# Designing a minibinder against a DUF721 domain-containing protein

A phenylalanine with only a small glycine as its next neighbor stands out on the target, a DUF721 domain-containing protein from Ilumatobacteraceae. The site around it includes a helix rich in valine and serine and a loop near the start of the chain.

Target sequence: MTSQDRDPVSISESVNSVVNALFGPGGASVGGVFGQWEEVVGDQVAAHVRPIRLDGTHLVVEVDDPAWATQVEFLSSTIISRVSEVVGATIDRIEITVGRPT

Starting binder, 92 residues: SERERRIRERVEELIRENLALLAEAVRVARELRRAGAMSPELVEELEDVLDTYEAALSRPVYSEEAVRVYAEDRRILRMILDALRRRLRRAQ

This is the structural model for those sequences.
Amino acid sequence: MTSQDRDPVSISESVNSVVNALFGPGGASVGGVFGQWEEVVGDQVAAHVRPIRLDGTHLVVEVDDPAWATQVEFLSSTIISRVSEVVGATIDRIEITVGRPT
Amino acid sequence: SERERRIRERVEELIRENLALLAEAVRVARELRRAGAMSPELVEELEDVLDTYEAALSRPVYSEEAVRVYAEDRRILRMILDALRRRLRRAQ
């Protein structure tokens, strides 16, 4: 009983400062937009579009191809709605950057 | 029991992976510091996380809840490492 009733130690609180530094203050909850991204946007979109920063209500995403920048613009209102529905976070703007391919 | 063995094996696998991911994150953060692209304070903070997490995981919890917690940790650590690697590529 006593040796087995300890709670498992999670890393999540310990890395909050690092997460804030890397993703912005809106990324402090690692279960937010960053942790639930595939659920928010689905497999196909998540393969080409990923969140890299959230500053308040300003979400910055990176796409792997300029054509996907156009697709994200088309999907913007849908993504904003899904973030609210799935994560409970309010997004009012999506900024799109194009990553460098290898 | 077989269930207990499966949980133990899964926990040990996740712990090994998580410590490896965090150690790699520290190595990348140190490279960023050397490149002038990350504050020494943030690198020290990540180093402290490694020490504390490693100490906590030296006595693991073996339960289905622990599997879920350590798997979530793996996801978080992968996310952090990817972000650090992206920054390092840009600092080149």
């Amino acid at each position: 009983m006593t040796s087995q009733d300890r709670d498992p130690v999670s890393i999540s609180e310990s890395v909050n400062s690092v997460v804030n530094a890397l993703f912005g203050p809106g990324g402090a909850s690692v279960g937010g937009v960053f942790g639930q991204w595939e659920e928010v946007v689905g497999d196909q979109v998540a393969a080409h579009v990923r969140p890299i920063r959230l500053d308040g209500t300003h979400l910055v995403v990176e796409v792997d191809d300029p054509a996907w920048a156009t697709q994200v613009e088309f999907l913007s209102s849908t993504i904003i709605s899904r973030v609210s529905e799935v994560v409970g976070a309010t997004i009012d703007r999506i900024e799109i950057t194009v990553g460098r391919p290898t | 029991s077989e269930r207990e063995r499966r949980i133990r094996e899964r926990v040990e696998e996740l712990i090994r992976e998580n410590l490896a991911l965090l150690a790699e994150a520290v190595r990348v953060a140190r490279e960023l510091r050397r490149a002038g692209a990350m504050s020494p304070e943030l690198v020290e903070e990540l180093e402290d996380v490694l020490d504390t997490y490693e100490a906590a995981l030296s006595r693991p919890v073996y339960s289905e809840e622990a599997v879920r917690v350590y798997a979530e940790d793996r996801r978080i650590l992968r996310m952090i490492l990817d972000a650090l690697r992206r920054r390092l590529r840009r600092a080149q």

The binder meets the target with its second and third helices and the loop between them. Every structure and change in binding described here comes from a computational model judging predicted interfaces, and none is measured. Each candidate is made from the best design so far, called the reference, and compared with it.

1. What does E45R+I76L do, with a substitution in each contacting helix? It is predicted to be severely damaging. In the reference, binder E45 hydrogen-bonds to target S17, and I76 rests on target S12 and V30. The model cannot place the candidate reliably, so the loss cannot be traced to either substitution.

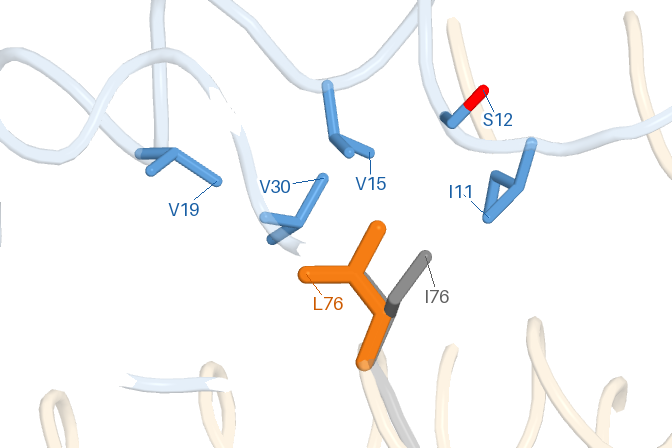
I76L overlaid on the reference pose, with the old side chain gray, the new one orange and target I11, S12, V15, V19 and V30 blue. Each close-up shows one of several predicted models, with close polar atoms joined by dashes; the text goes by what most predictions agree on, which may be fewer bonds.

2. How does the chemically similar pair E45D+I80L fare? Predicted binding is reduced. Aspartate shortens the side chain that reaches target S17, while leucine moves the branch point of a third-helix residue lying against target V15 and V19. Reach or shape may matter, but the new contacts are uncertain.

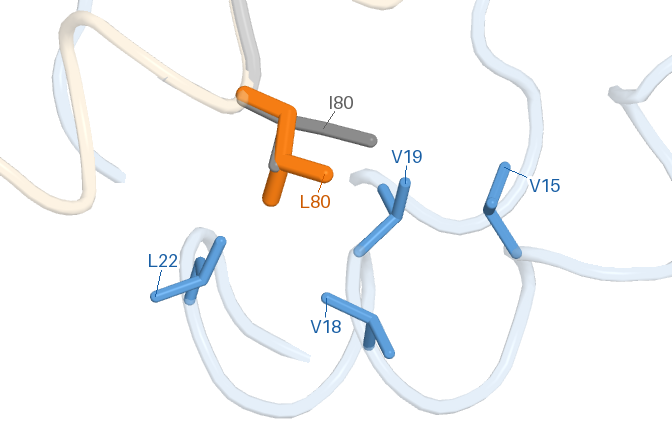
I80L overlaid on the reference pose, with target V15, V18, V19 and L22.

3. What follows from D73P in the third helix? The candidate is less likely to bind, by the model. Binder D73 hydrogen-bonds to target S10 and the backbone of I11, whereas proline only leans on I11 in a shifted pose. The missing bonds and proline's tendency to distort helices could both contribute.

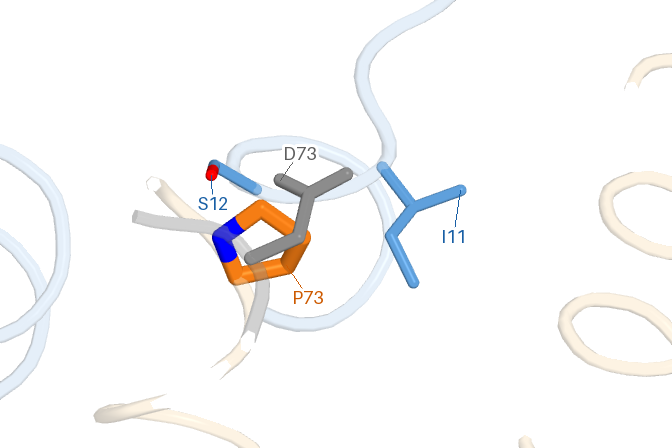
D73P beside target I11 and S12, with the old binder overlaid on the new pose.

4. And P60R, in the connecting loop? This is predicted to be harmful. Binder P60 makes a backbone hydrogen bond to target R6, which the new arginine only grazes. The binder shifts, and its R59 also loses a backbone bond to R6. Proline's rigidity may hold this loop in a useful shape.

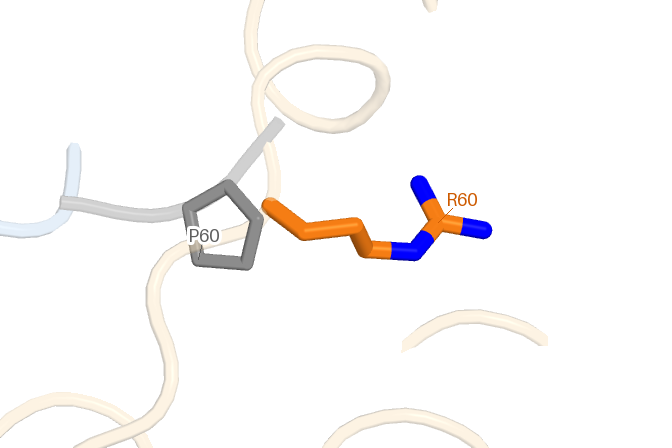
A close-up of P60R.

5. What happens when I80N makes a third-helix position polar? Predicted binding is reduced, and the candidate's placement is uncertain. Target V15 and V19, which meet the original isoleucine, have no side-chain groups to hydrogen-bond with an amide, so asparagine probably gives up water for little return.

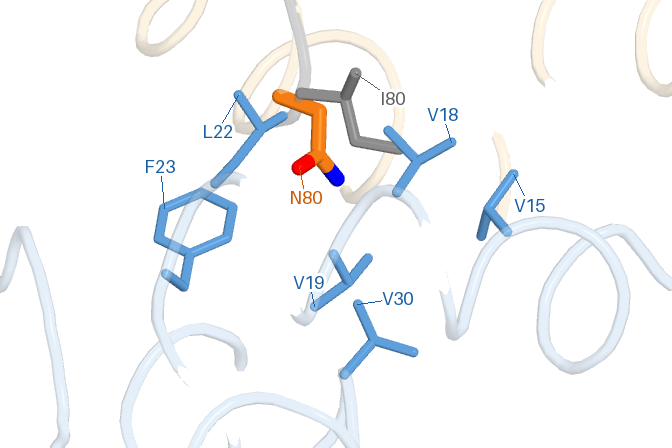
I80N overlaid on the reference pose, among target residues including V15, V19 and L22.

6. How does the second helix take L46S? The model finds the candidate far less likely to bind. Binder L46 lies against target V18. No dependable pose emerges with serine, but its small, polar side chain presumably cannot replace that hydrophobic contact.

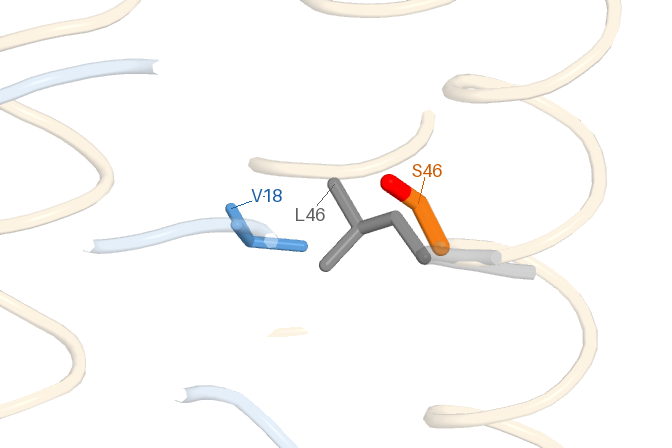
L46S overlaid on the reference pose, next to target V18.

7. What comes of Y70Q in the third helix? It is predicted to be tolerated, with binding about unchanged. Tyrosine's contact with target P8 gives way to a hydrogen bond from glutamine to the backbone of target V9, and the pose moves. Gains and losses may cancel, and the starting design remains the reference.

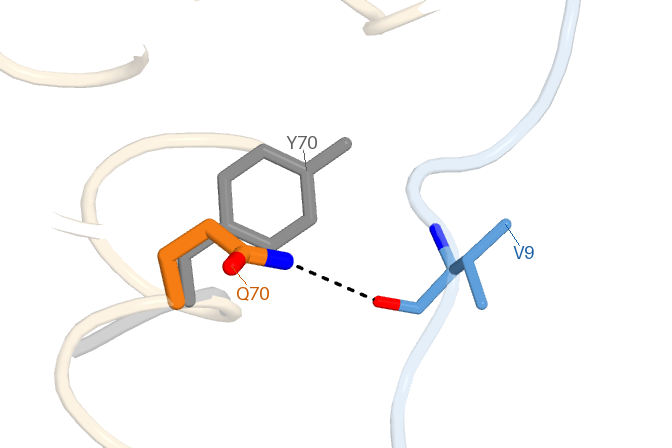
Y70Q near target V9, with the old binder overlaid on the new pose.

8. What about M79W+R86K, farther along that helix? The pair is predicted to be damaging. Binder M79 touches target F23 and F34, while tryptophan meets V19, F23 and V30 in a shifted pose. Binder R86 has a salt bridge to target E62, but lysine finds no steady partner. Either the added bulk or the lost bridge could be responsible.

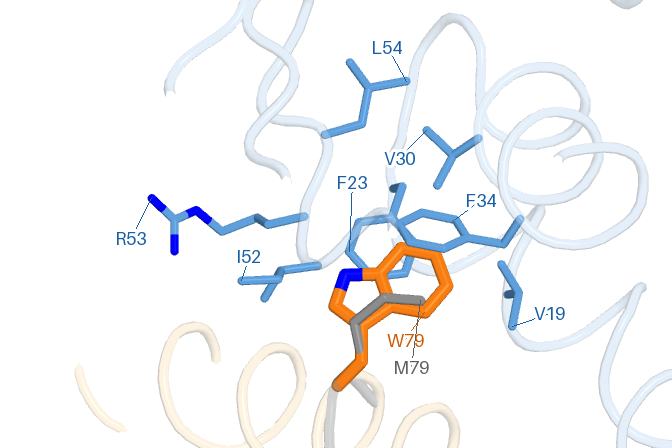
M79W among target residues including V19, F23, V30 and F34, with the old binder overlaid on the new pose.

9. Where does L42W+R75H lead? Predicted binding is sharply reduced. In the reference, second-helix L42 covers target V18 and A21, and third-helix R75 hydrogen-bonds to the target backbone at V30 and G35. Tryptophan might crowd its site or histidine might fall short, but there is no trustworthy pose to decide between them.

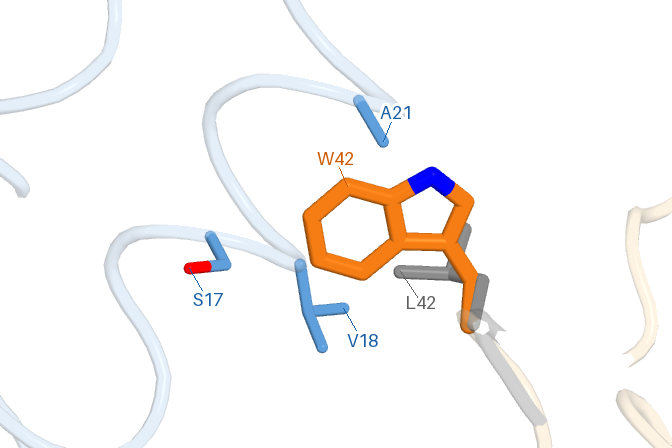
L42W overlaid on the reference pose, with target S17, V18 and A21.

10. What does the charge reversal E72R do in the third helix? It is predicted to be strongly advantageous, and this candidate becomes the reference. Glutamate has no lasting target contact, whereas arginine hydrogen-bonds to target S12 and lies against G35. Its long side chain seems suited to reaching both.

The binder also settles differently. Its L42 moves from target V18 to L22, its T52 meets target I11, and its D73 bonds to target S12. Meanwhile binder V49 and A56 leave target I11 and V9, respectively. The gain may owe something to this whole rearrangement.

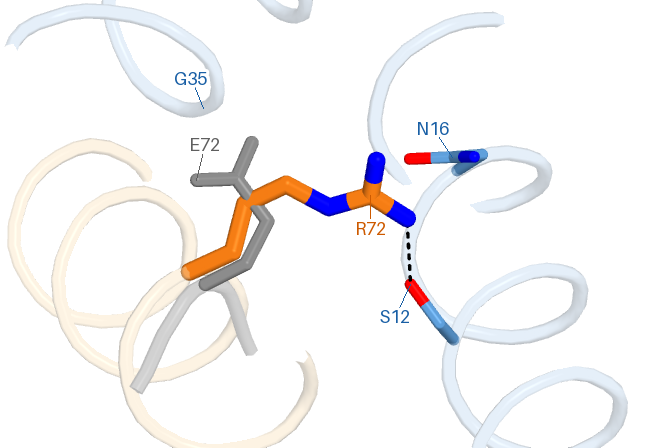
E72R with target S12, N16 and G35, the old binder overlaid on the new pose.

11. And the opposite reversal, R75E, one turn away? It is predicted to be very harmful. In the new reference, binder R75 forms a salt bridge with target E38 and hydrogen-bonds to the backbone of F34 and G35. Glutamate merely brushes F34 as the pose shifts. It cannot donate those bonds and is probably repelled by E38.

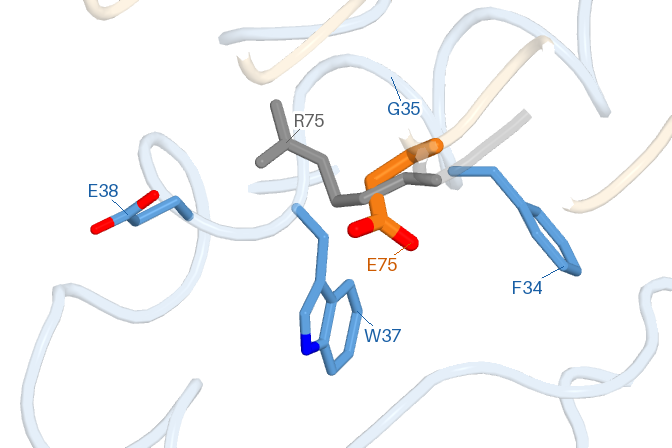
R75E with target F34, G35, W37 and E38.

12. How does Y70K+R72P compare? By the model, it is much less likely to bind. It removes the binder's ring from target P8 and I11, along with the arginine that reaches target S12 and G35. Proline may also bend the third helix, though the candidate's pose is unresolved and the effects cannot be separated.

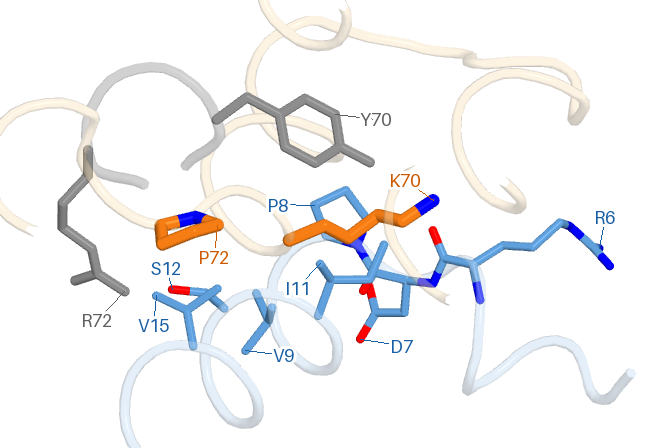
Y70K+R72P overlaid on the reference pose, with target residues including P8, I11 and S12.

13. What is the effect of T52L+R75Y? Predicted binding is improved, and both substitutions join the reference. In the second helix, leucine keeps threonine's contact with target I11 using a more hydrophobic side chain. Tyrosine gives up arginine's salt bridge and backbone bonds, but nestles against target F34, W37, E38 and P51 and hydrogen-bonds to E38. A ring with a polar tip plausibly suits this mixed surface, although the credit belongs to the pair.

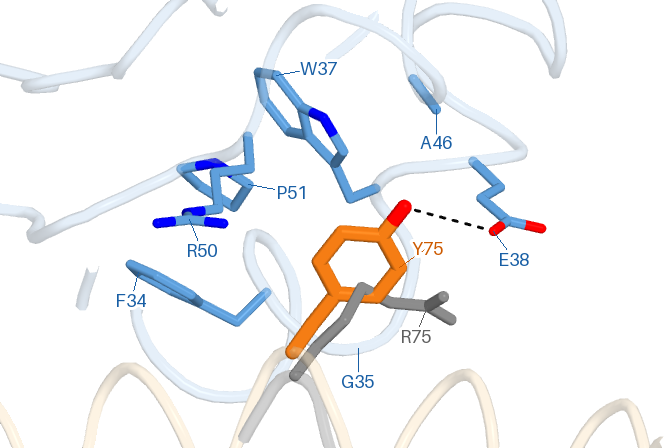
R75Y among target residues including F34, W37, E38 and P51.

14. What does D82F bring to the third helix? It is predicted to be damaging. Aspartate only skims target I52, while phenylalanine rests on target R53, and binder R86 gains a salt bridge to target D55. These added contacts do not explain the loss.

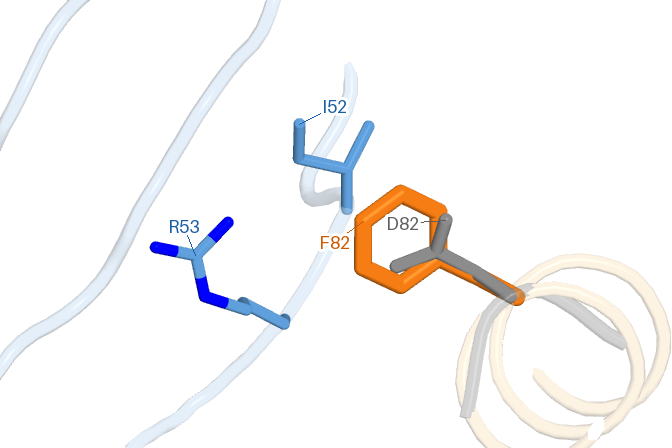
D82F beside target I52 and R53.

15. How do the neighboring substitutions Y75L+I76A turn out? Predicted binding is greatly reduced. Leucine holds none of tyrosine's contacts steadily. Binder I76 sits against target V15, F34 and G35, whereas alanine hardly reaches V15 and V19. The center of the interface appears to loosen, with neither substitution's share known.

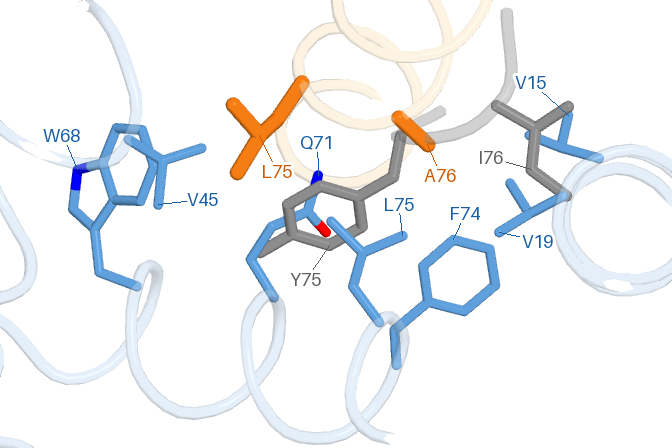
Binder Y75L+I76A, with target residues including V15 and V19.

16. What does the model make of L42M+Y75V? It predicts the pair to be highly damaging. Methionine keeps leucine's contact with target L22 and adds V18 and A21, while valine retains only target F34 from tyrosine's partners. Losing the ring and its hydrogen bond is a likely cause, though methionine may contribute.

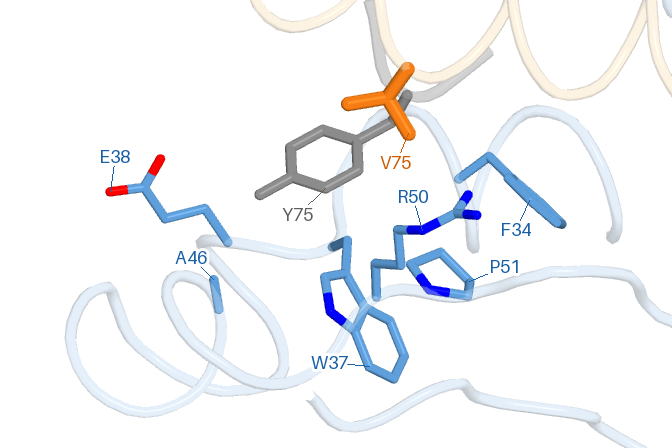
Y75V with target residues including F34, W37, E38 and P51.

17. What happens when M79A shortens a third-helix side chain? The candidate is more likely to bind, by the model, and the substitution is kept. Methionine touches target V19, F23, V30 and F34, while alanine keeps only F34, and binder L42 gains contact with target A21. The contacts alone do not explain the improvement, but a small residue may let the helices fit together more easily.

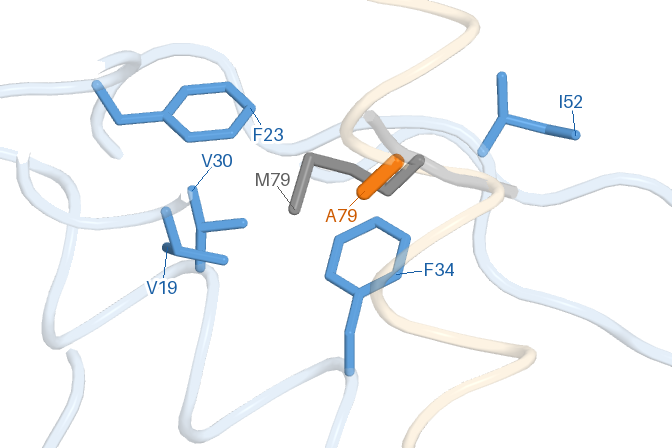
M79A with target V19, F23, V30, F34 and I52.

The best design overall carries T52L+E72R+R75Y+M79A. Its interface is confidently modelled, and its predicted binding is greatly improved over the start.

Final sequence: SERERRIRERVEELIRENLALLAEAVRVARELRRAGAMSPELVEELEDVLDLYEAALSRPVYSEEAVRVYARDRYILRAILDALRRRLRRAQ

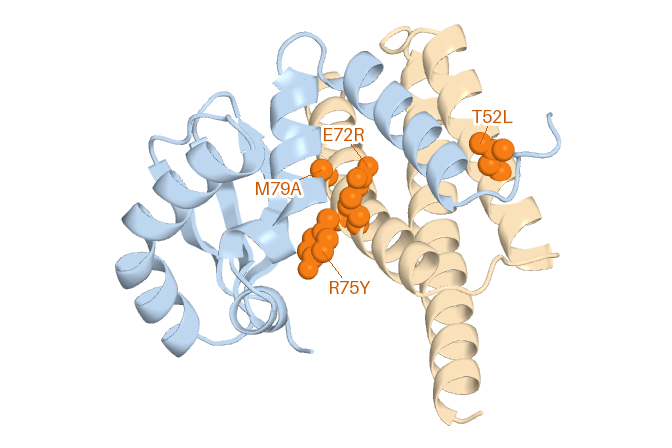
The final complex, with the target pale blue, the binder pale orange and the side chains changed by T52L+E72R+R75Y+M79A as orange spheres.

The predictions favor a binder whose third helix carries much of the interface. The clearest gain comes from arginine at 72, reaching target S12 and G35, beside a hydrogen-bonding aspartate at 73. Tyrosine at 75 appears to suit target F34, W37, E38 and P51, though its evidence comes from paired substitutions. Position 79 does best small, while I76 and I80 supply hydrophobic bulk along target V15, V18 and V19.

On the binder's second helix, the favored design keeps L42 against target A21 and L22, E45 bonded to target S17, L46 on target V18 and L52 on target I11. The loop keeps P60, and position 70 accepts tyrosine or glutamine, at least in the starting design. The predictions argue against polar residues at 46 and 80, proline within the third helix, phenylalanine at 82, and an acid, or probably a smaller aliphatic side chain, at 75.